# Shaping a minibinder for a response regulator receiver protein

The target is a bacterial response regulator receiver protein. Its binding site is a largely hydrophobic patch on neighbouring helices, bordered by loops and charged side chains.

Target sequence: MTKKTKSVLIVDDNQQLRELVRLTLAFSEYQLHEAENAIEALQLIKQIRPDVILLDIMMPGDLNGLDVCAQIKSDPNIRDTRVIILSAKGQKMDLVAGDLVGADAYFVKPFSPISLLESIDGHAPPNRQW

The starting design is an 80-residue helical minibinder: PSAAYLRIRERYGLSEAEFRALVAEVDERMQPILRFMLTSPAWAEDREELIERYGSLENLKAYYGPSFLEYVVRRYRARQ

The predicted pose of the binder on its target:
């Protein structure tokens, strides 16, 4: 059987953070996709069905990352998608909200590049921060 | 190579050629990540903590290097 390359969707309006994630994921063989907002992310999720989504909470527009996570986890066809939430430092309410919408892991910026890689692979503990 | 790197070589049974290639890959890939973390405006509010704690790219490499190497080695072995 052909080995399947894990696909990762980065949803973050910050180009510099997406660049850090690209450099980090280059340690492995991932198919990487990017979205700058929730609407684009929801469209790409339907199109590509990524294995893992890295999801920033704070994005411009009417929908944020918590809304995207909630839609993923409420849809039985895609709720097994691994959702890793990225949040700004010091946002306790985002941690609570992430748990309520069913996020699989939660990182506060700045985060360890290796901890992120391990979480994408499914090995890192949820909500761990460096 | 550091003692932590050599211990990883022994733990995973890497030949000299395998070890050299994997260390070179880690060193090449890790430096721009660590440099990005130290200098990126996206991390500006927390950059002072990283600089204060680790002080330099060399110190960050010593801190993160074994973790990056072990990650790469595990994936290499998974493909064997």

All structures and binding outcomes here are computer predictions, not measurements.

At the start, the binder's helix 2 lies across target L20, L23 and F27, helix 3 reaches target K89 and P110, and helix 4 covers target F27, P113, I114 and L117. Each trial changes the best design so far, called the template. Residues belong to the binder unless labelled as the target's.

## Helices 2 and 4 around target F27

Trial 1 makes the change P66A in helix 4, where the proline has no lasting contact with the target. The complex shows improved predicted binding, and A66 enters the template. Alanine makes no steady contact either, but V26 and M30 now rest against target F27, while a few other contacts fade. Removing a proline may let the helix settle more favorably.

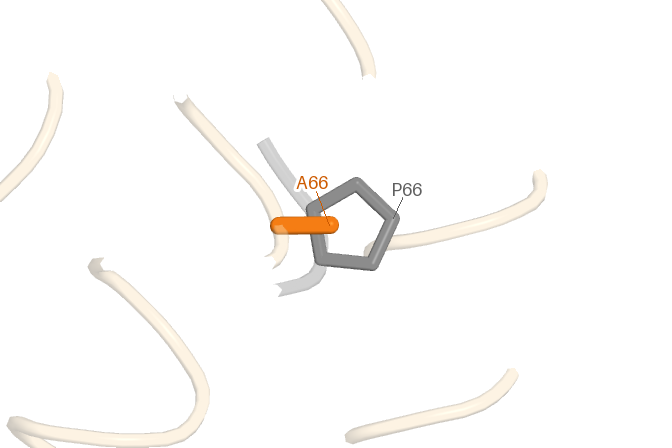
P66A, with the old side chain in gray and the new in orange; target residues, blue in the close-ups, are too distant to appear here. In every panel, a dashed line is a polar contact in that particular model; the description keeps to bonds found in a majority of the models.

Trial 2 tries R29K in helix 2. The arginine lies against target F27 and hydrogen bonds to the backbone of target A26. The variant is predicted to bind more tightly, and it is kept. Lysine preserves both interactions and also packs against target A26, so its slimmer tip may fit this spot better.

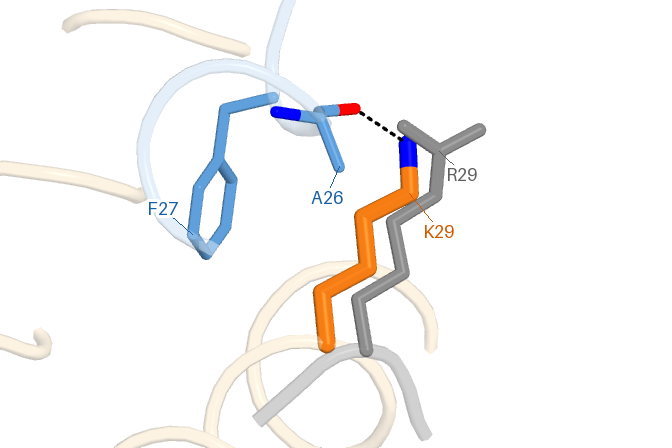
R29K beside target A26 and F27.

Trial 3 combines P32Y, D46N and F68Y. P32 touches target L23, D46 touches target P110, and F68 sits among target T24, F27, P113 and L117. Predicted binding drops sharply, so the template stands. The variant cannot be placed reliably on the target. Burying a hydroxyl at position 68 could be costly, but any of the three changes may be responsible.

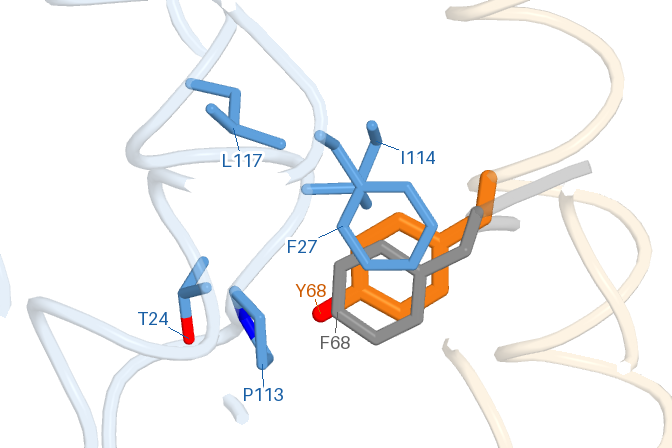
F68Y among target T24, F27, P113, I114 and L117.

Trial 4 is Y71M in helix 4. The tyrosine packs against target F27, S28, I114 and L117, and hydrogen bonds to target S28, Y30 and D121. Binding is expected to be greatly diminished, and the change is dropped. No dependable bound structure emerges. Methionine is hydrophobic, but probably cannot replace a flat ring tipped with a hydrogen-bonding hydroxyl.

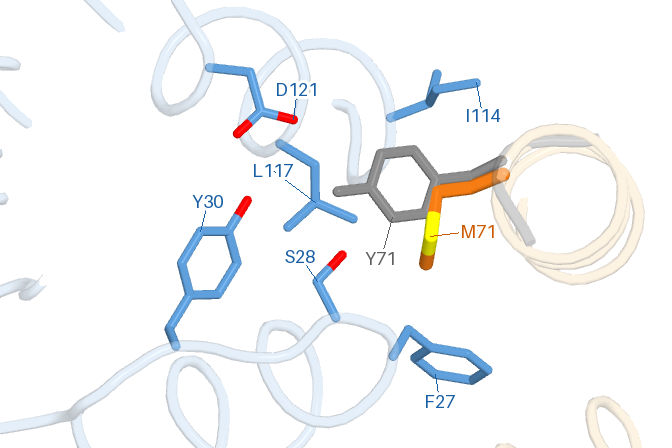
Y71M with target F27, S28, Y30, I114, L117 and D121.

Trial 5 makes I33L, at a helix 2 position touching target L23 and F27. The variant is predicted to be the stronger binder and becomes the template. Leucine keeps both partners, while F36 gains contact with target E19 and L23. Leucine branches farther from the backbone and suits helices better, which may help this stretch lie against the target.

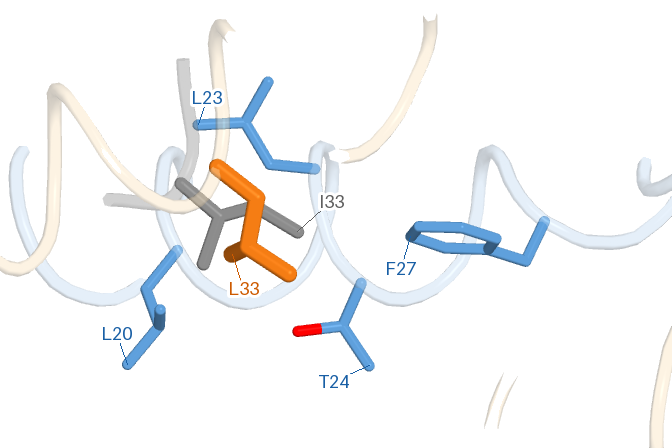
I33L facing target L20, L23, T24 and F27.

## Helix 4 near target P113

Trial 6 tests Y63Q, replacing a tyrosine that only grazes target S112. The change is computed to be about neutral for affinity and is not adopted. Glutamine finds no steady partner, and the ring apparently contributes little in this template.

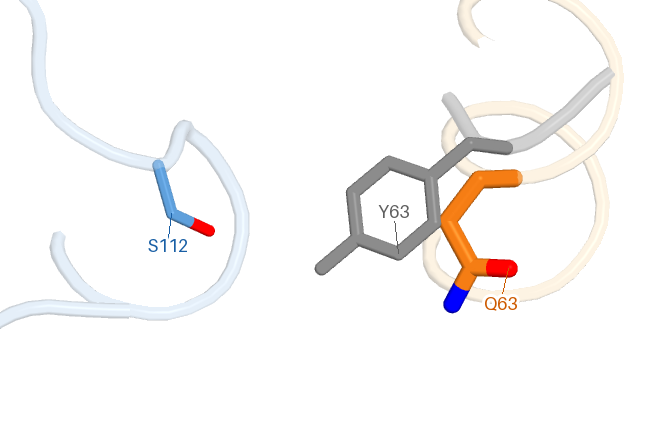
Y63Q near target S112.

Trial 7 makes F68M, where the ring rests on target F27, P113 and L117. The modelled complex shows essentially unchanged binding, so F68 stays. Methionine reaches the same residues, and L50, L60 and Y64 pick up target W130. A flexible hydrophobic chain seems able to stand in for this ring.

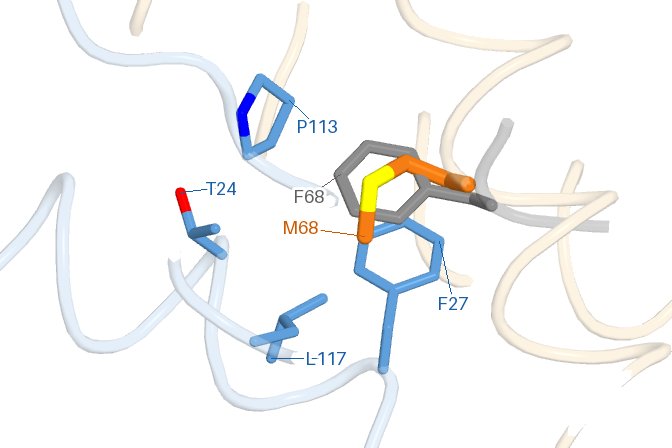
F68M with target T24, F27, P113 and L117.

## Helices 2 and 3 around target L20 and P110

Trial 8 brings together E49Y, R53Q, A66P and A78E. In helix 3, E49 forms a salt bridge with target K89 and touches target P110, while R53 leans on target W130. Neither alanine has a steady target contact. The variant is predicted to bind more loosely and is set aside. None of the new residues holds onto the target. The lost salt bridge and the return of proline, which undoes trial 1, are plausible causes that this trial cannot separate.

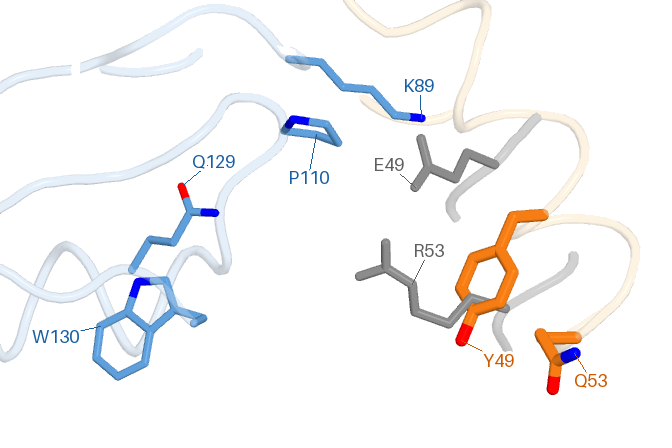
E49Y and R53Q with target K89, P110, Q129 and W130.

Trial 9 tries M37I in helix 2, where methionine brushes target L20. Predicted binding stays roughly level, and M37 remains. Isoleucine makes fuller contact with that leucine, and R53 gains a hydrogen bond to the backbone of target P110, but these additions bring no clear benefit.

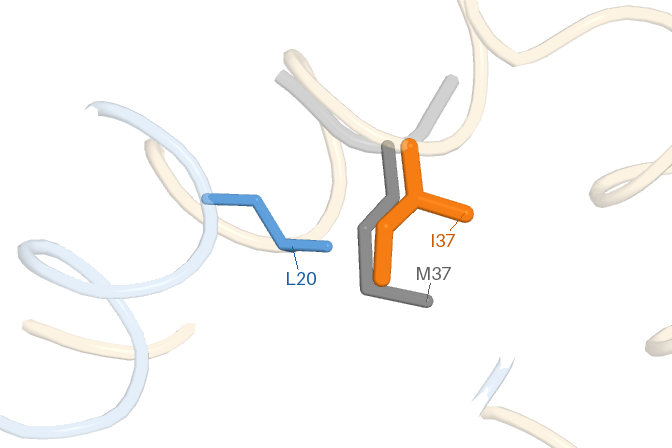
M37I beside target L20.

Trial 10 combines D46F, L57E and L69F. D46 lies on target P110, and the two helix 4 leucines have no regular target partner. Binding is expected to improve, and all three changes carry forward. Only F46 touches the target, still at P110, while Y64 and F68 gain target I114 and E49 and L50 lose target P110. An aromatic ring plausibly suits proline's nonpolar surface better than a carboxylate does, though the credit belongs to the group.

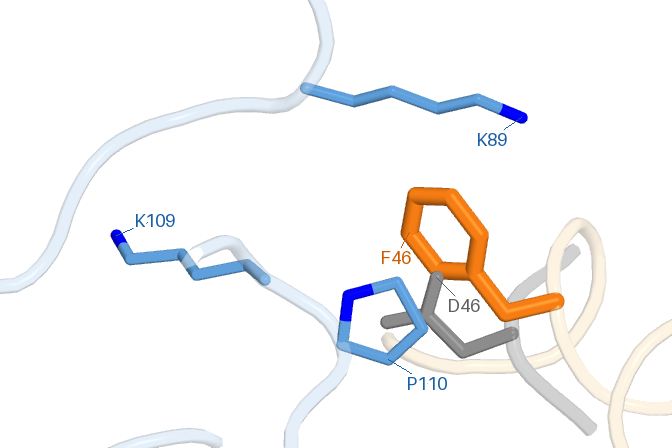
D46F with target K89, K109 and P110.

## The edges near target W130 and Q16

Trial 11 applies Y63Q to the updated template, in which the tyrosine lightly touches target W130. The variant is predicted to be much the weaker binder and is discarded. Glutamine again has no steady partner. Elsewhere, P32 loses target L23, Y64 loses target I114, and S40 loses its hydrogen bond to target Q16. The tyrosine's own contact does not explain so large a drop, and the contrast with trial 6 suggests that the surrounding sequence matters.

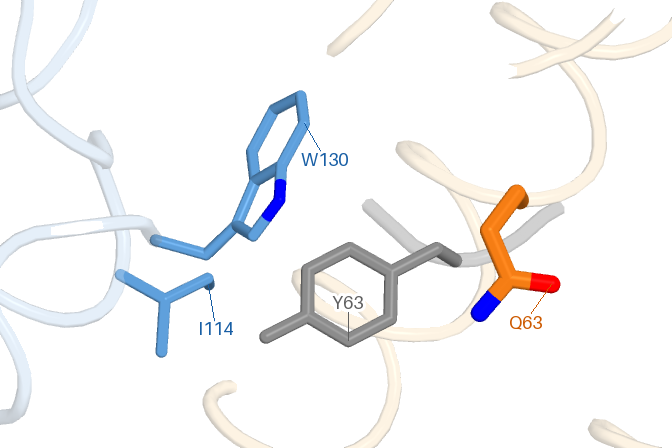
Y63Q near target I114 and W130.

Trial 12 makes F36A, replacing a helix 2 ring that spans target Q16, E19, L20 and L23. The change is predicted to be roughly affinity-neutral, and the template is retained. Alanine only skims target L20 and L23, but L33 gains target L20 and W43 gains target F111. These neighbours may compensate for the missing ring.

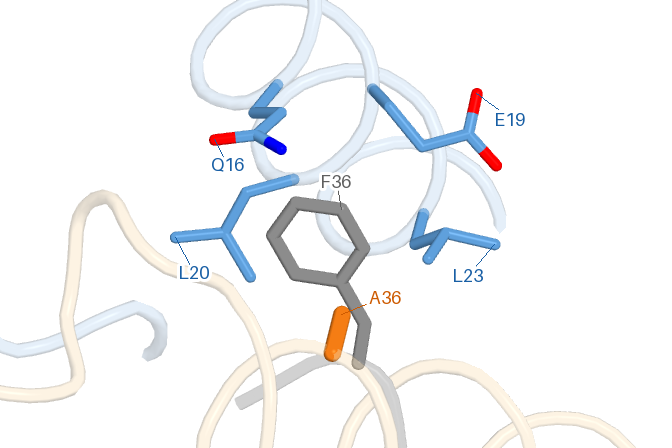
F36A across target Q16, E19, L20 and L23.

Trial 13 combines R7A, F36V, W43L and Y63Q. R7, in helix 1, has no steady target contact, F36 spans the patch just described, loop residue W43 touches target L17, L20 and P110, and Y63 grazes target W130. The complex shows improved computed binding, and all four changes join the template.

V36 covers target E19, L20 and L23, and L43 meets target Q16, L17 and L20, while A7 and Q63 make no lasting contact. L33 shifts from target F27 onto target L20 and T24. Smaller hydrophobic side chains may let helix 2 seat better, although this trial isolates none of the changes.

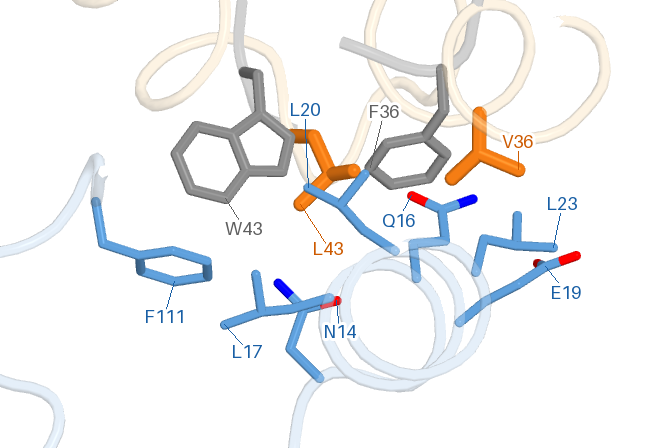
F36V and W43L with target Q16, L17, E19, L20, L23 and F111.

## Helices 4 and 2 across the hydrophobic patch

Trial 14 tests F68W, with the phenylalanine now surrounded by target T24, F27, P113, I114 and L117. The variant is predicted to bind far more loosely and is rejected. Tryptophan touches the same residues, but Y71 loses its packing and hydrogen bond with target S28. Since methionine is tolerated in trial 7, the likely problem is bulk that disturbs the neighbouring tyrosine.

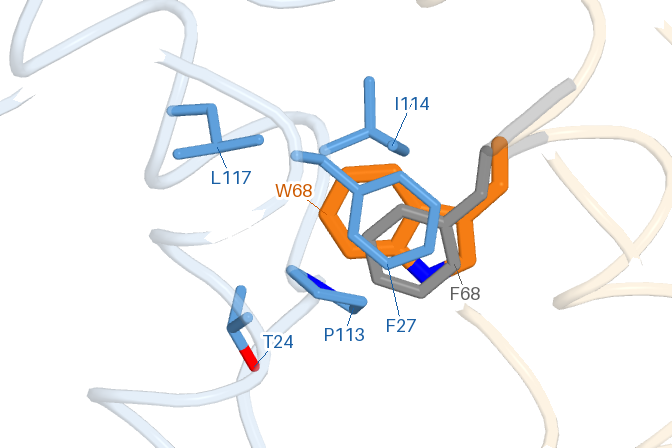
F68W among target T24, F27, P113, I114 and L117.

Trial 15 makes Y71D. Here the tyrosine contacts target F27, S28, I114 and L117, with hydrogen bonds to target S28 and D121. Modelled binding falls steeply, and Y71 stays. Aspartate retains only the contact with target I114, and puts a negative charge near hydrophobic residues and target D121. Together with Y71M, this suggests that the site needs tyrosine's mix of broad packing and hydrogen bonding.

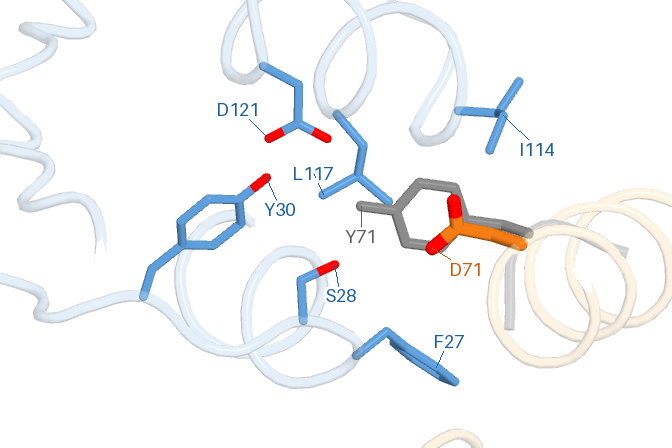
Y71D with target F27, S28, Y30, I114, L117 and D121.

Trial 16 groups K29N, Y64F and S67A. K29 touches target A26 and F27 and hydrogen bonds to the former's backbone, Y64 touches target P113, and S67 touches target I114. Expected binding is diminished, so none is kept. F64 and A67 hold their contacts, but N29 reaches only target F27. Asparagine may be too short to make the backbone bond, though the other changes could contribute.

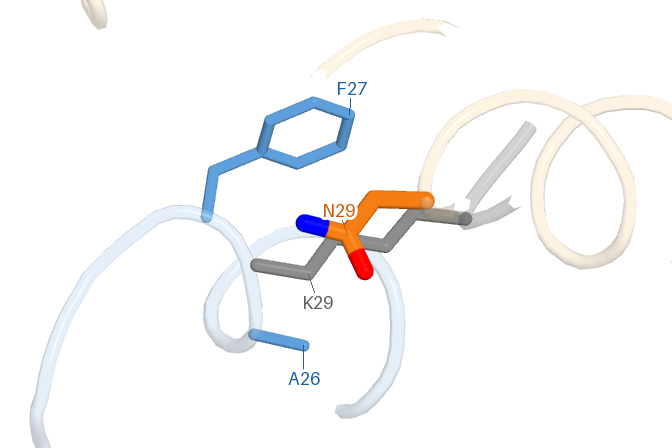
K29N beside target A26 and F27.

Trial 17 combines K29R, S40V, F68M and R75M. K29 and F68 have the contacts described above, loop residue S40 touches target Q16, and R75 packs against and hydrogen bonds to target S28. The variant is predicted to be a far weaker binder, leaving the template in place.

V40 keeps its partner and R29 keeps the backbone bond, but R29 no longer packs against target A26. M68 misses target T24 and I114, M75 cannot make the hydrogen bond, and the A42 backbone loses its bond to target Q16. Several losses probably add up, since F68M alone is about neutral in an earlier template.

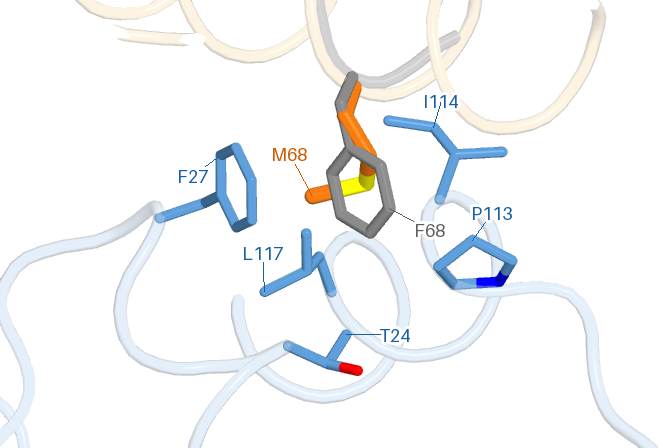
F68M among target T24, F27, P113, I114 and L117.

Trial 18 makes V36F, where valine touches target E19, L20 and L23. The change is predicted to reduce affinity, and V36 stays. The ring adds target Q16, but P32 loses target L23, and L33 moves off target L20 and T24 and back to target F27. This single reversal supports valine over phenylalanine in this template, probably because it leaves its neighbours room to pack.

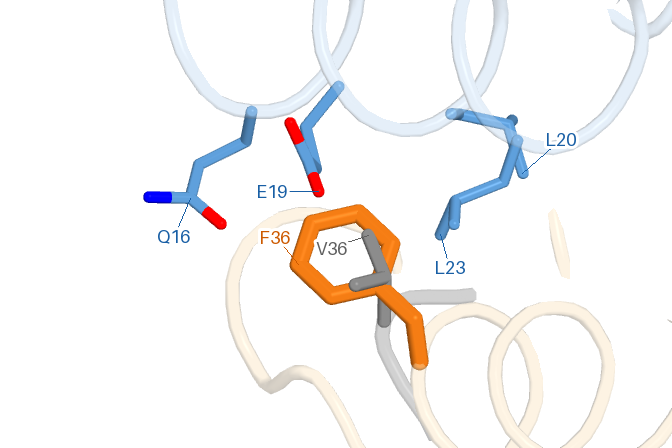
V36F across target Q16, E19, L20 and L23.

## The whole interface

The best design comes from trial 13 and is predicted to bind far better than the start. It carries R7A, R29K, I33L, F36V, W43L, D46F, L57E, Y63Q, P66A and L69F.

Final sequence: PSAAYLAIRERYGLSEAEFRALVAEVDEKMQPLLRVMLTSPALAEFREELIERYGSEENLKAQYGASFFEYVVRRYRARQ

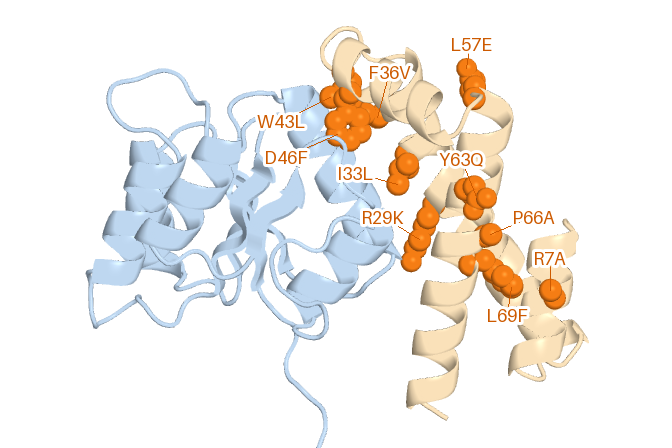
The final complex, with the target in pale blue, the binder in pale orange and side chains that differ from the start as orange spheres.

The predictions favor an interface anchored by F68 and Y71 on the patch formed by target F27, P113, I114 and L117. Position 71 does best with tyrosine, which packs there while hydrogen bonding to target S28 and D121. Position 68 suits a hydrophobic side chain no bulkier than phenylalanine.

On helix 2, they favor lysine at 29 to reach the backbone of target A26, with leucine at 33 and a compact residue such as valine at 36 over target L20 and L23. L43 and F46 extend the hydrophobic surface toward target L17 and P110, though both arrive only alongside other changes. At the rim, the favored design keeps E49 paired with target K89 and R75 bonded to target S28.

The predictions argue against methionine or aspartate at 71, tryptophan at 68, proline at 66, and groups of changes that strip away polar contacts at the rim. They also favor checking each change in its current setting, since the same substitution can be harmless in one template and costly in another.